# Designing a minibinder against a flavin reductase-like protein

The target was a flavin reductase-like domain-containing protein from a Marinimicrobia bacterium, possibly a single domain of it. The starting binder was a helical minibinder of 74 residues. However plausible, the structures and binding effects described here were all computed, not measured.

Target sequence: MNLAHKKTILRKIPNGLFITTAKAGKEATGAVISFVTQISIDPSYMAISIRKNSSFYTVAEKSEYLAIHLPSKEQQSMVASFFKIKDKSKNSINGYNFKWSEIGNPLLDDIPMILEVKIIEIIDKGDHPIFICEVINTILRQDLNMLTMANTTWHYGG

Starting binder: GEDEDEEAEKEAMIEEDEMRYKFLINYFPENGIAPEYFEELYKKAMEKNDAKALEELIDSMVEALLEHRAKKKQ

The site was made mostly of loops and a short helical stretch. Helix 1 of the binder lay across target residues F83, W154 and Y156, with salt bridges to K7, R11 and R51. Helix 3 ran past the target's K84, K86 and Y96.

## Step 1: M19S, F23Y, D59E and L66F

It seemed that M19S, F23Y, D59E and L66F left predicted affinity far lower, and the starting design was kept. Binder M19 had rested on the target's W154 and H155, F23 among Q76, F83, T152 and W154, D59 by K84, and L66 by S81, K86 and N94. The variant could not be placed reliably. Making positions 19 and 23 more polar may have hurt on this aromatic surface.

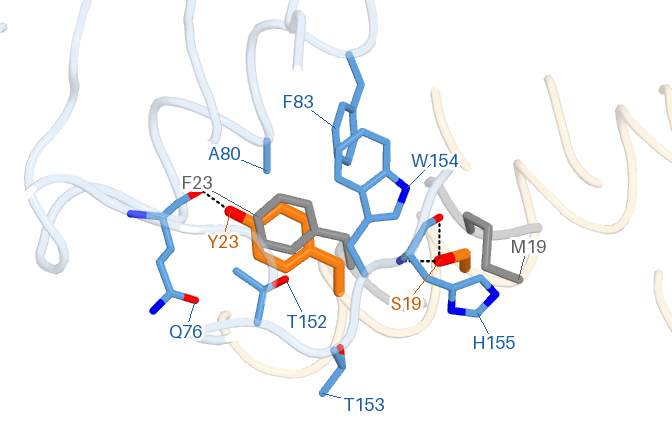
F23Y and M19S near target F83, W154 and H155, with old side chains gray, new ones orange and target residues blue. Throughout, dashed lines are the polar contacts of just the one model drawn; the text counts only contacts that most of the models share.

## Step 2: Y27Q, V62Y, L66Q and R69V

The Y27Q, V62Y, L66Q and R69V variant showed much poorer predicted binding and was dropped. Binder Y27 and R69 had hydrogen-bonded to the target's Q76 and G95 backbone respectively, while V62 and L66 lay against S81 and K86. No dependable pose emerged, so crowding by tyrosine at 62 was only one possible cause.

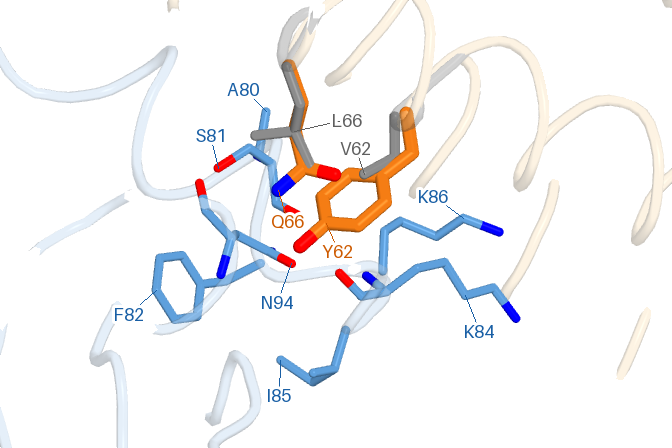
V62Y and L66Q, overlaid on the earlier pose, near target S81, K84, K86 and N94.

## Step 3: L24G and R69K

When L24G and R69K were introduced, predicted binding was greatly weakened, and neither was kept. Binder L24 had covered the target's A80 and F83, and R69 had reached G95 and Y96. The new pose was uncertain. Glycine offers no side chain and destabilizes helices, while lysine has fewer hydrogen-bond donors than arginine, so either could have contributed.

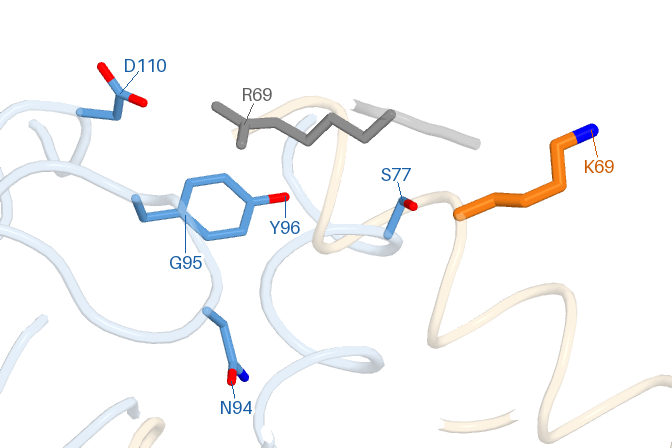
R69K, overlaid on the earlier pose, near target G95 and Y96.

## Step 4: M19F

M19F appeared to leave predicted affinity higher, and this design became the running best. In helix 1, methionine had touched the target's W154 and H155; phenylalanine kept both and also reached L17, F83, M149 and Y156. The ring probably filled this hydrophobic pocket more completely, outweighing the loss of binder N26's hydrogen bond to target T153.

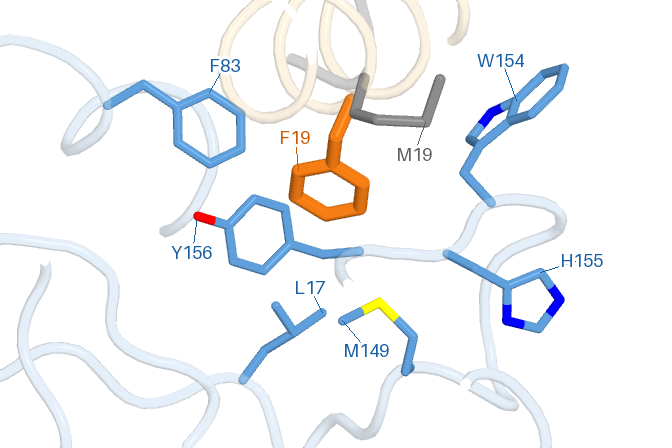
M19F among target L17, F83, M149, W154, H155 and Y156.

## Step 5: K22H and E55D

The K22H and E55D variant showed better predicted binding, and both changes were carried forward. Binder H22 stayed against the target's W154, though without K22's backbone hydrogen bond, and D55 preserved the salt bridge to target K84. Elsewhere, binder E18 met W154, R20 bonded to the target's F83 backbone, and N26 regained T153. Neither change could be credited separately.

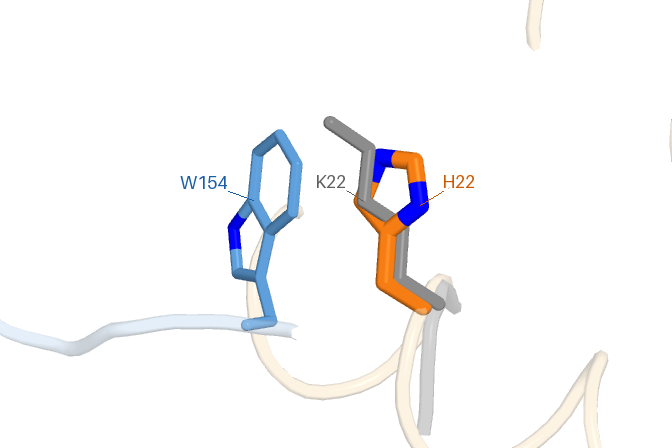
K22H beside target W154.

## Step 6: D59S

With D59S in the running best, predicted binding was essentially unchanged, so aspartate stayed. In helix 3, a salt bridge to the target's K86 became a hydrogen bond, and binder E63 also lost its bridge to that lysine. A neutral polar partner apparently served about as well.

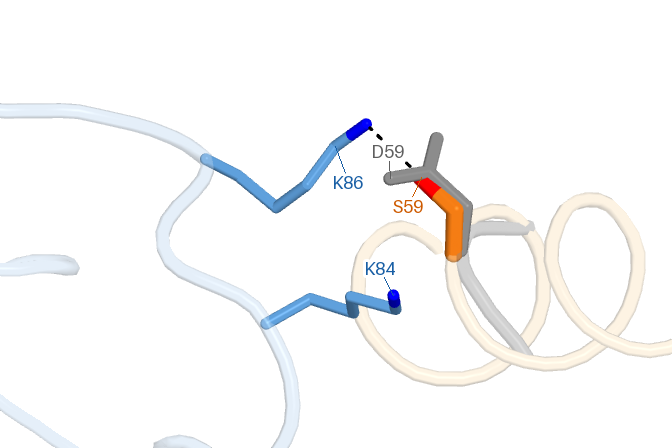
D59S near target K84 and K86.

## Step 7: E9W and R69Y

E9W with R69Y seemed to lower predicted affinity, and the pair was discarded. Binder E9 had hydrogen-bonded to the target's N53, whereas tryptophan leaned on K52 and N53. R69 had both bonded to and lain against target Y96, but tyrosine touched S77 instead. Losing Y96 was a plausible cost, though not separable from the bulk added at 9.

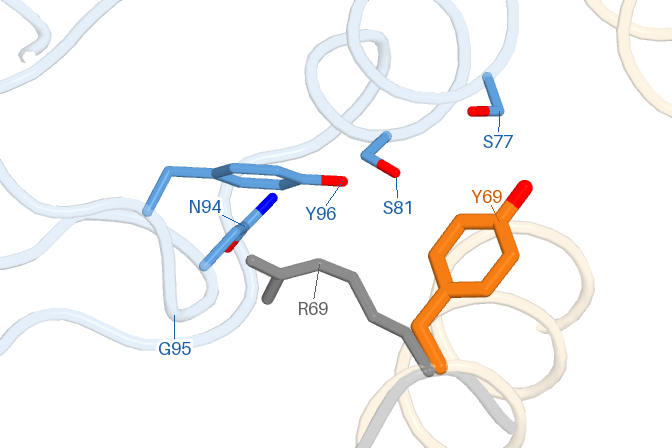
R69Y near target S77 and Y96.

## Step 8: D5E

The D5E variant showed about the same predicted binding and was not adopted. Near the start of helix 1, neither acid made lasting contact with the target, so the extra length presumably had nothing to act on.

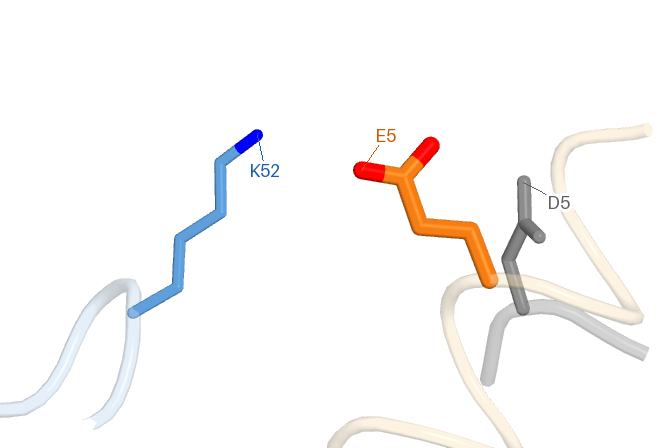
D5E with target K52.

## Step 9: N26Q

Introducing N26Q left predicted binding essentially unchanged, and asparagine stayed. The longer amide lost the hydrogen bond to the target's T153, while binder Y27 gained contact with target A80. As in step 4, that bond looked dispensable.

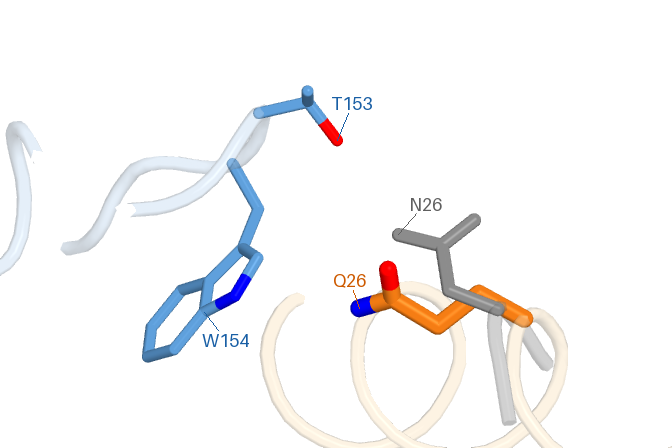
N26Q near target T153 and W154.

## Step 10: A8S, E9L, M13A and R20Q

It seemed that A8S, E9L, M13A and R20Q left predicted affinity higher, giving a new running best. Binder L9 traded the hydrogen bond to target N53 for contact with K52 and D127. S8 just grazed target D127, and A13, like methionine, only brushed R51.

Binder R20 had held a positive charge close to the target's R51 and K84. Glutamine removed it and stayed against target F83, though without the backbone hydrogen bond. Reduced repulsion may have helped, but no change was tested alone.

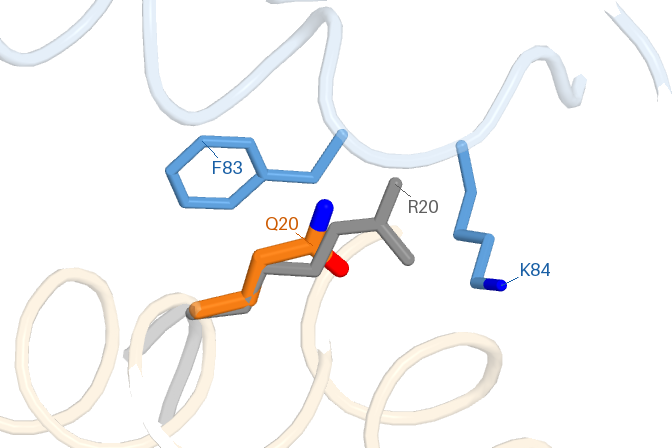
R20Q near target F83 and K84.

## Step 11: E63D

The E63D variant showed no real shift in predicted binding and was set aside. In helix 3, glutamate had rested against the target's K86, and aspartate formed a salt bridge with it. Such pairs often gain little where water competes for the charges.

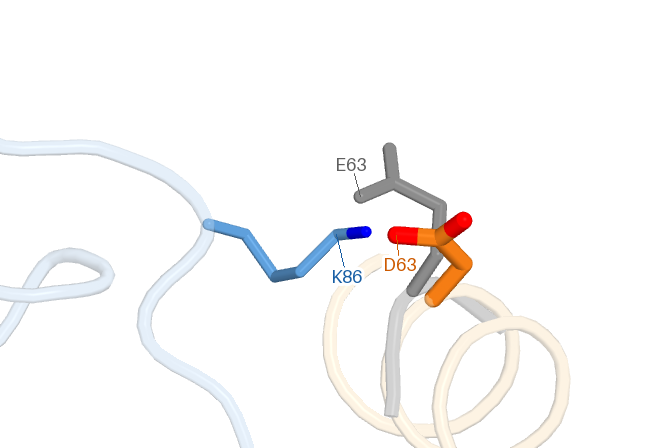
E63D beside target K86.

## Step 12: D59S

When D59S was introduced into this newer running best, predicted binding again held steady, and the change was not kept. Serine replaced the salt bridge to the target's K86 with a hydrogen bond, while binder D17 gained a bridge to target K84.

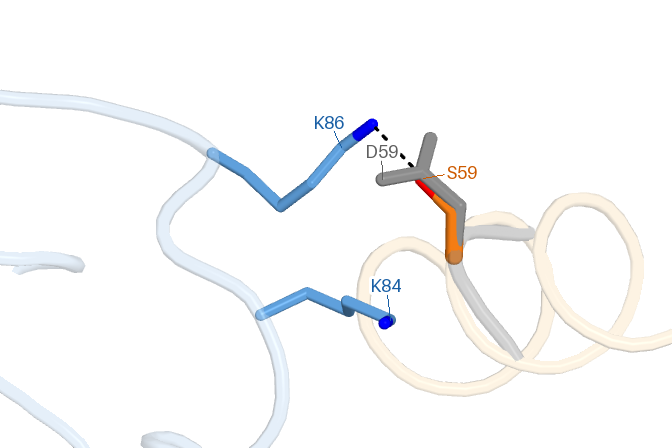
D59S with target K84 and K86.

## Step 13: E4P

E4P appeared to leave predicted affinity where it was, so glutamate stayed. It had had no stable target partner, whereas proline touched the target's G126 and D127. This contact at the tip of helix 1 was perhaps too peripheral to matter.

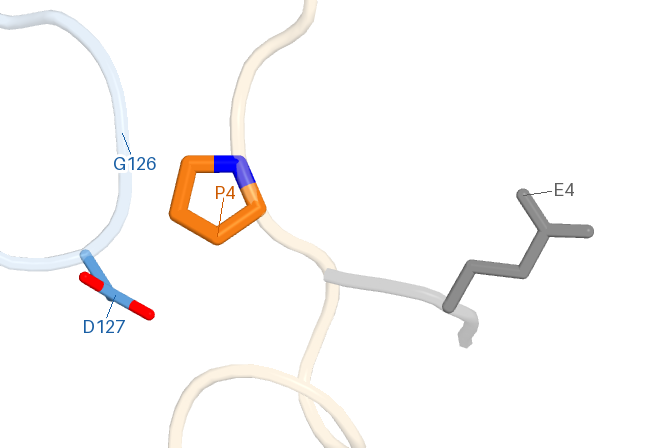
E4P near target G126 and D127, with the old binder overlaid on the new pose.

## Step 14: P29K and D59S

The P29K and D59S variant showed better predicted binding and became the running best. Binder S59 again hydrogen-bonded to target K86, while position 29 had no lasting target contact before or after. Binder L65 gained target S81, and Y27 lost Q76.

The contacts did not explain the gain. Since D59S alone had been neutral, replacing proline may have eased helix 1, either by itself or in concert with the serine.

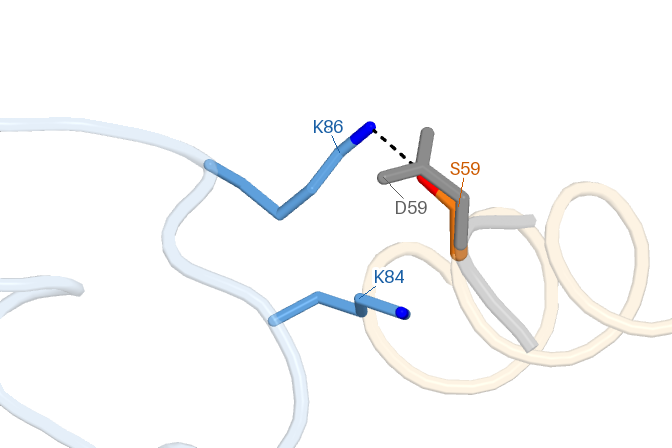
D59S beside target K84 and K86.

## Step 15: E16D and V62T

When E16D and V62T were introduced, predicted binding was sharply weakened, and both were dropped. Yet binder D16 kept the salt bridge to the target's R51 and the contact with Y156, and T62 still touched target K84. The contacts gave no clear reason, although both new residues favor helices less than glutamate does, and threonine made a nonpolar position polar.

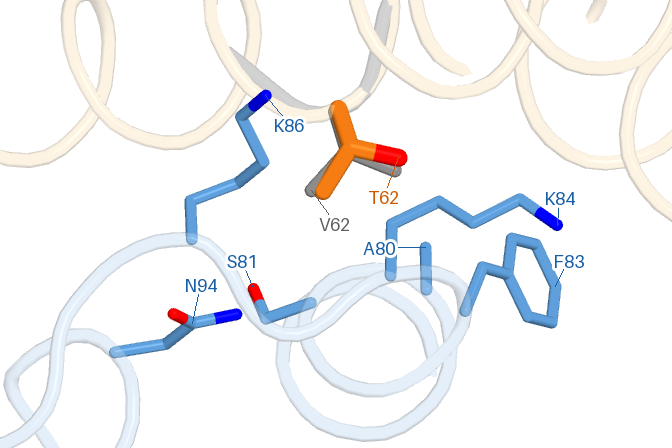
V62T near target S81, K84 and K86.

## Step 16: E63D and K73A

E63D with K73A seemed to leave predicted affinity about level, and neither was retained. Binder D63 added a salt bridge to its contact with the target's K86, while position 73, at the end of helix 3, stayed clear of the target. Extra pairing with K86 again made little difference.

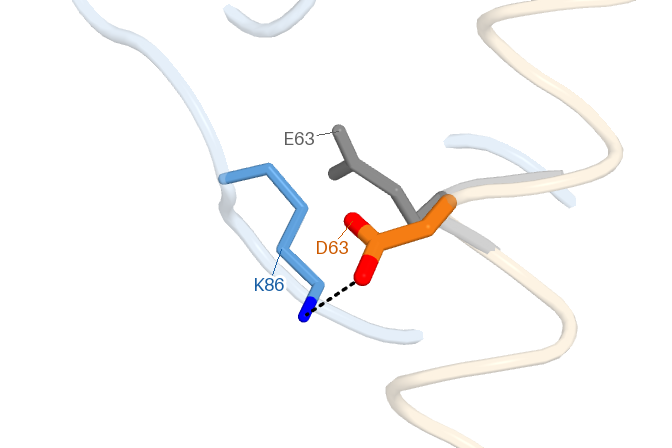
E63D next to target K86.

## Step 17: A13L, E16A, F23S and L66F

The A13L, E16A, F23S and L66F variant showed far poorer predicted binding and was rejected. Binder A13 had skimmed the target's R51, E16 had paired with it, and L66 had met K86 and N94. F23 had nestled among target Q76, V79, A80, F83 and T152. No trustworthy pose was found. Removing both an acid and a central aromatic ring was a likely burden.

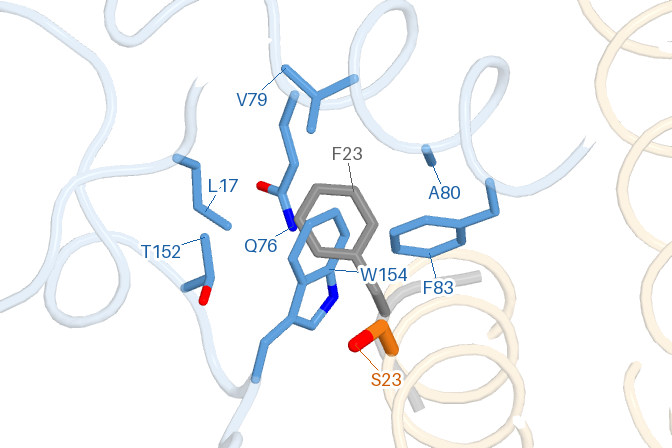
F23S among target Q76, V79, A80, F83 and T152.

## Step 18: F23M, L24V, V62Q and R69Y

With F23M, L24V, V62Q and R69Y in the running best, predicted binding fell steeply, and none was kept. Binder M23 lost the ring's contacts with target V79 and A80, while V24 still touched F83. Q62 added hydrogen bonds to the target's S81 and K84 backbone, and Y69 lay against S77 and Y96 without arginine's hydrogen bond. The new polar contacts apparently could not make up for what was lost.

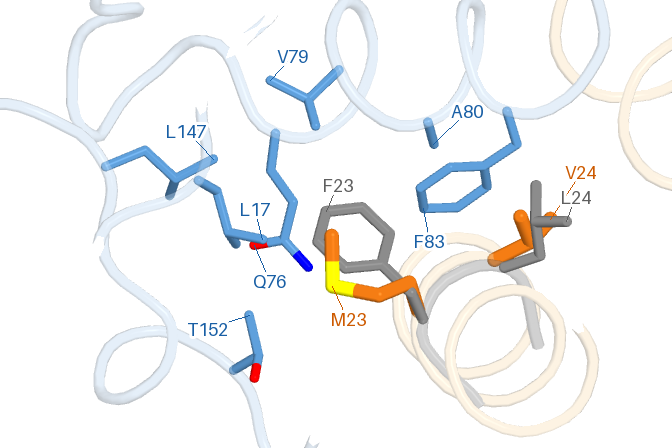
F23M and L24V near target V79, A80 and F83.

## Step 19: A12Q, A13I, F19E and L66M

It seemed that A12Q, A13I, F19E and L66M left predicted affinity far lower, so the running best stood. Binder E19 gave up the pocket lined by target L17, F83, M149, W154 and Y156, bonding instead to R11 and the H155 backbone. Q12 replaced alanine's contacts with target R51 and D127 by a hydrogen bond to D127. I13 still only grazed R51, and M66 kept target N94 but lost K86. Given step 4, the vacated pocket was the likeliest cause.

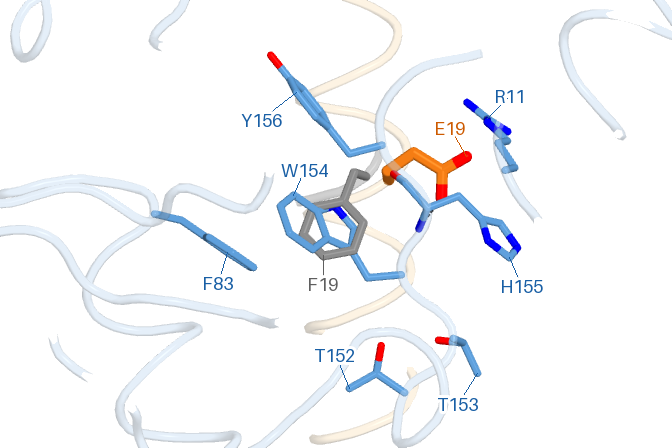
F19E near target R11, F83, W154, H155 and Y156.

## What the predictions favored

The best design came from step 14 and carried A8S, E9L, M13A, M19F, R20Q, K22H, P29K, E55D and D59S. It was predicted to bind far better than the start, with a confidently modelled interface.

Final binder: GEDEDEESLKEAAIEEDEFQYHFLINYFKENGIAPEYFEELYKKAMEKNDAKALDELISSMVEALLEHRAKKKQ

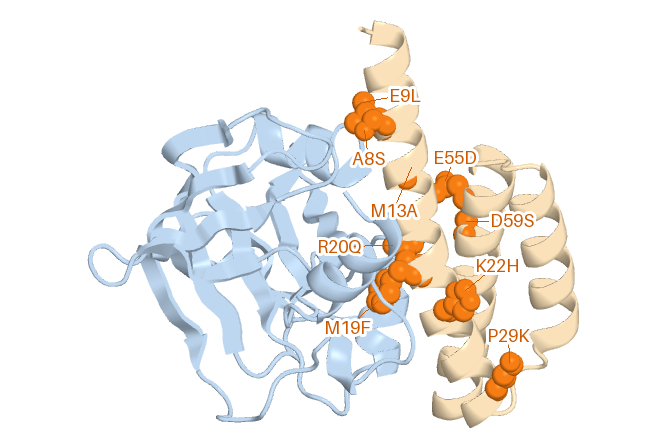
The final complex, with the target pale blue, the binder pale orange and side chains differing from the start as orange spheres.

The predictions favored a hydrophobic center on binder helix 1, with F19 in the pocket by the target's W154, and F23 and L24 against target F83. Phenylalanine at 19 had the clearest support, as the only change that helped alone. Around this center, the best design used acids at 16 and 55 for the target's R51 and K84, and an uncharged residue at 20 near those positive charges. Helix 3 supplied aliphatic side chains at 62 and 66, and arginine at 69 for target Y96.

Binder positions 4, 5, 26, 59, 63 and 73 tolerated the changes tried. The predictions argued against small or polar residues at 19, 23 and 24, and against replacing V62, L66 or R69, although all of those warnings came from combined changes.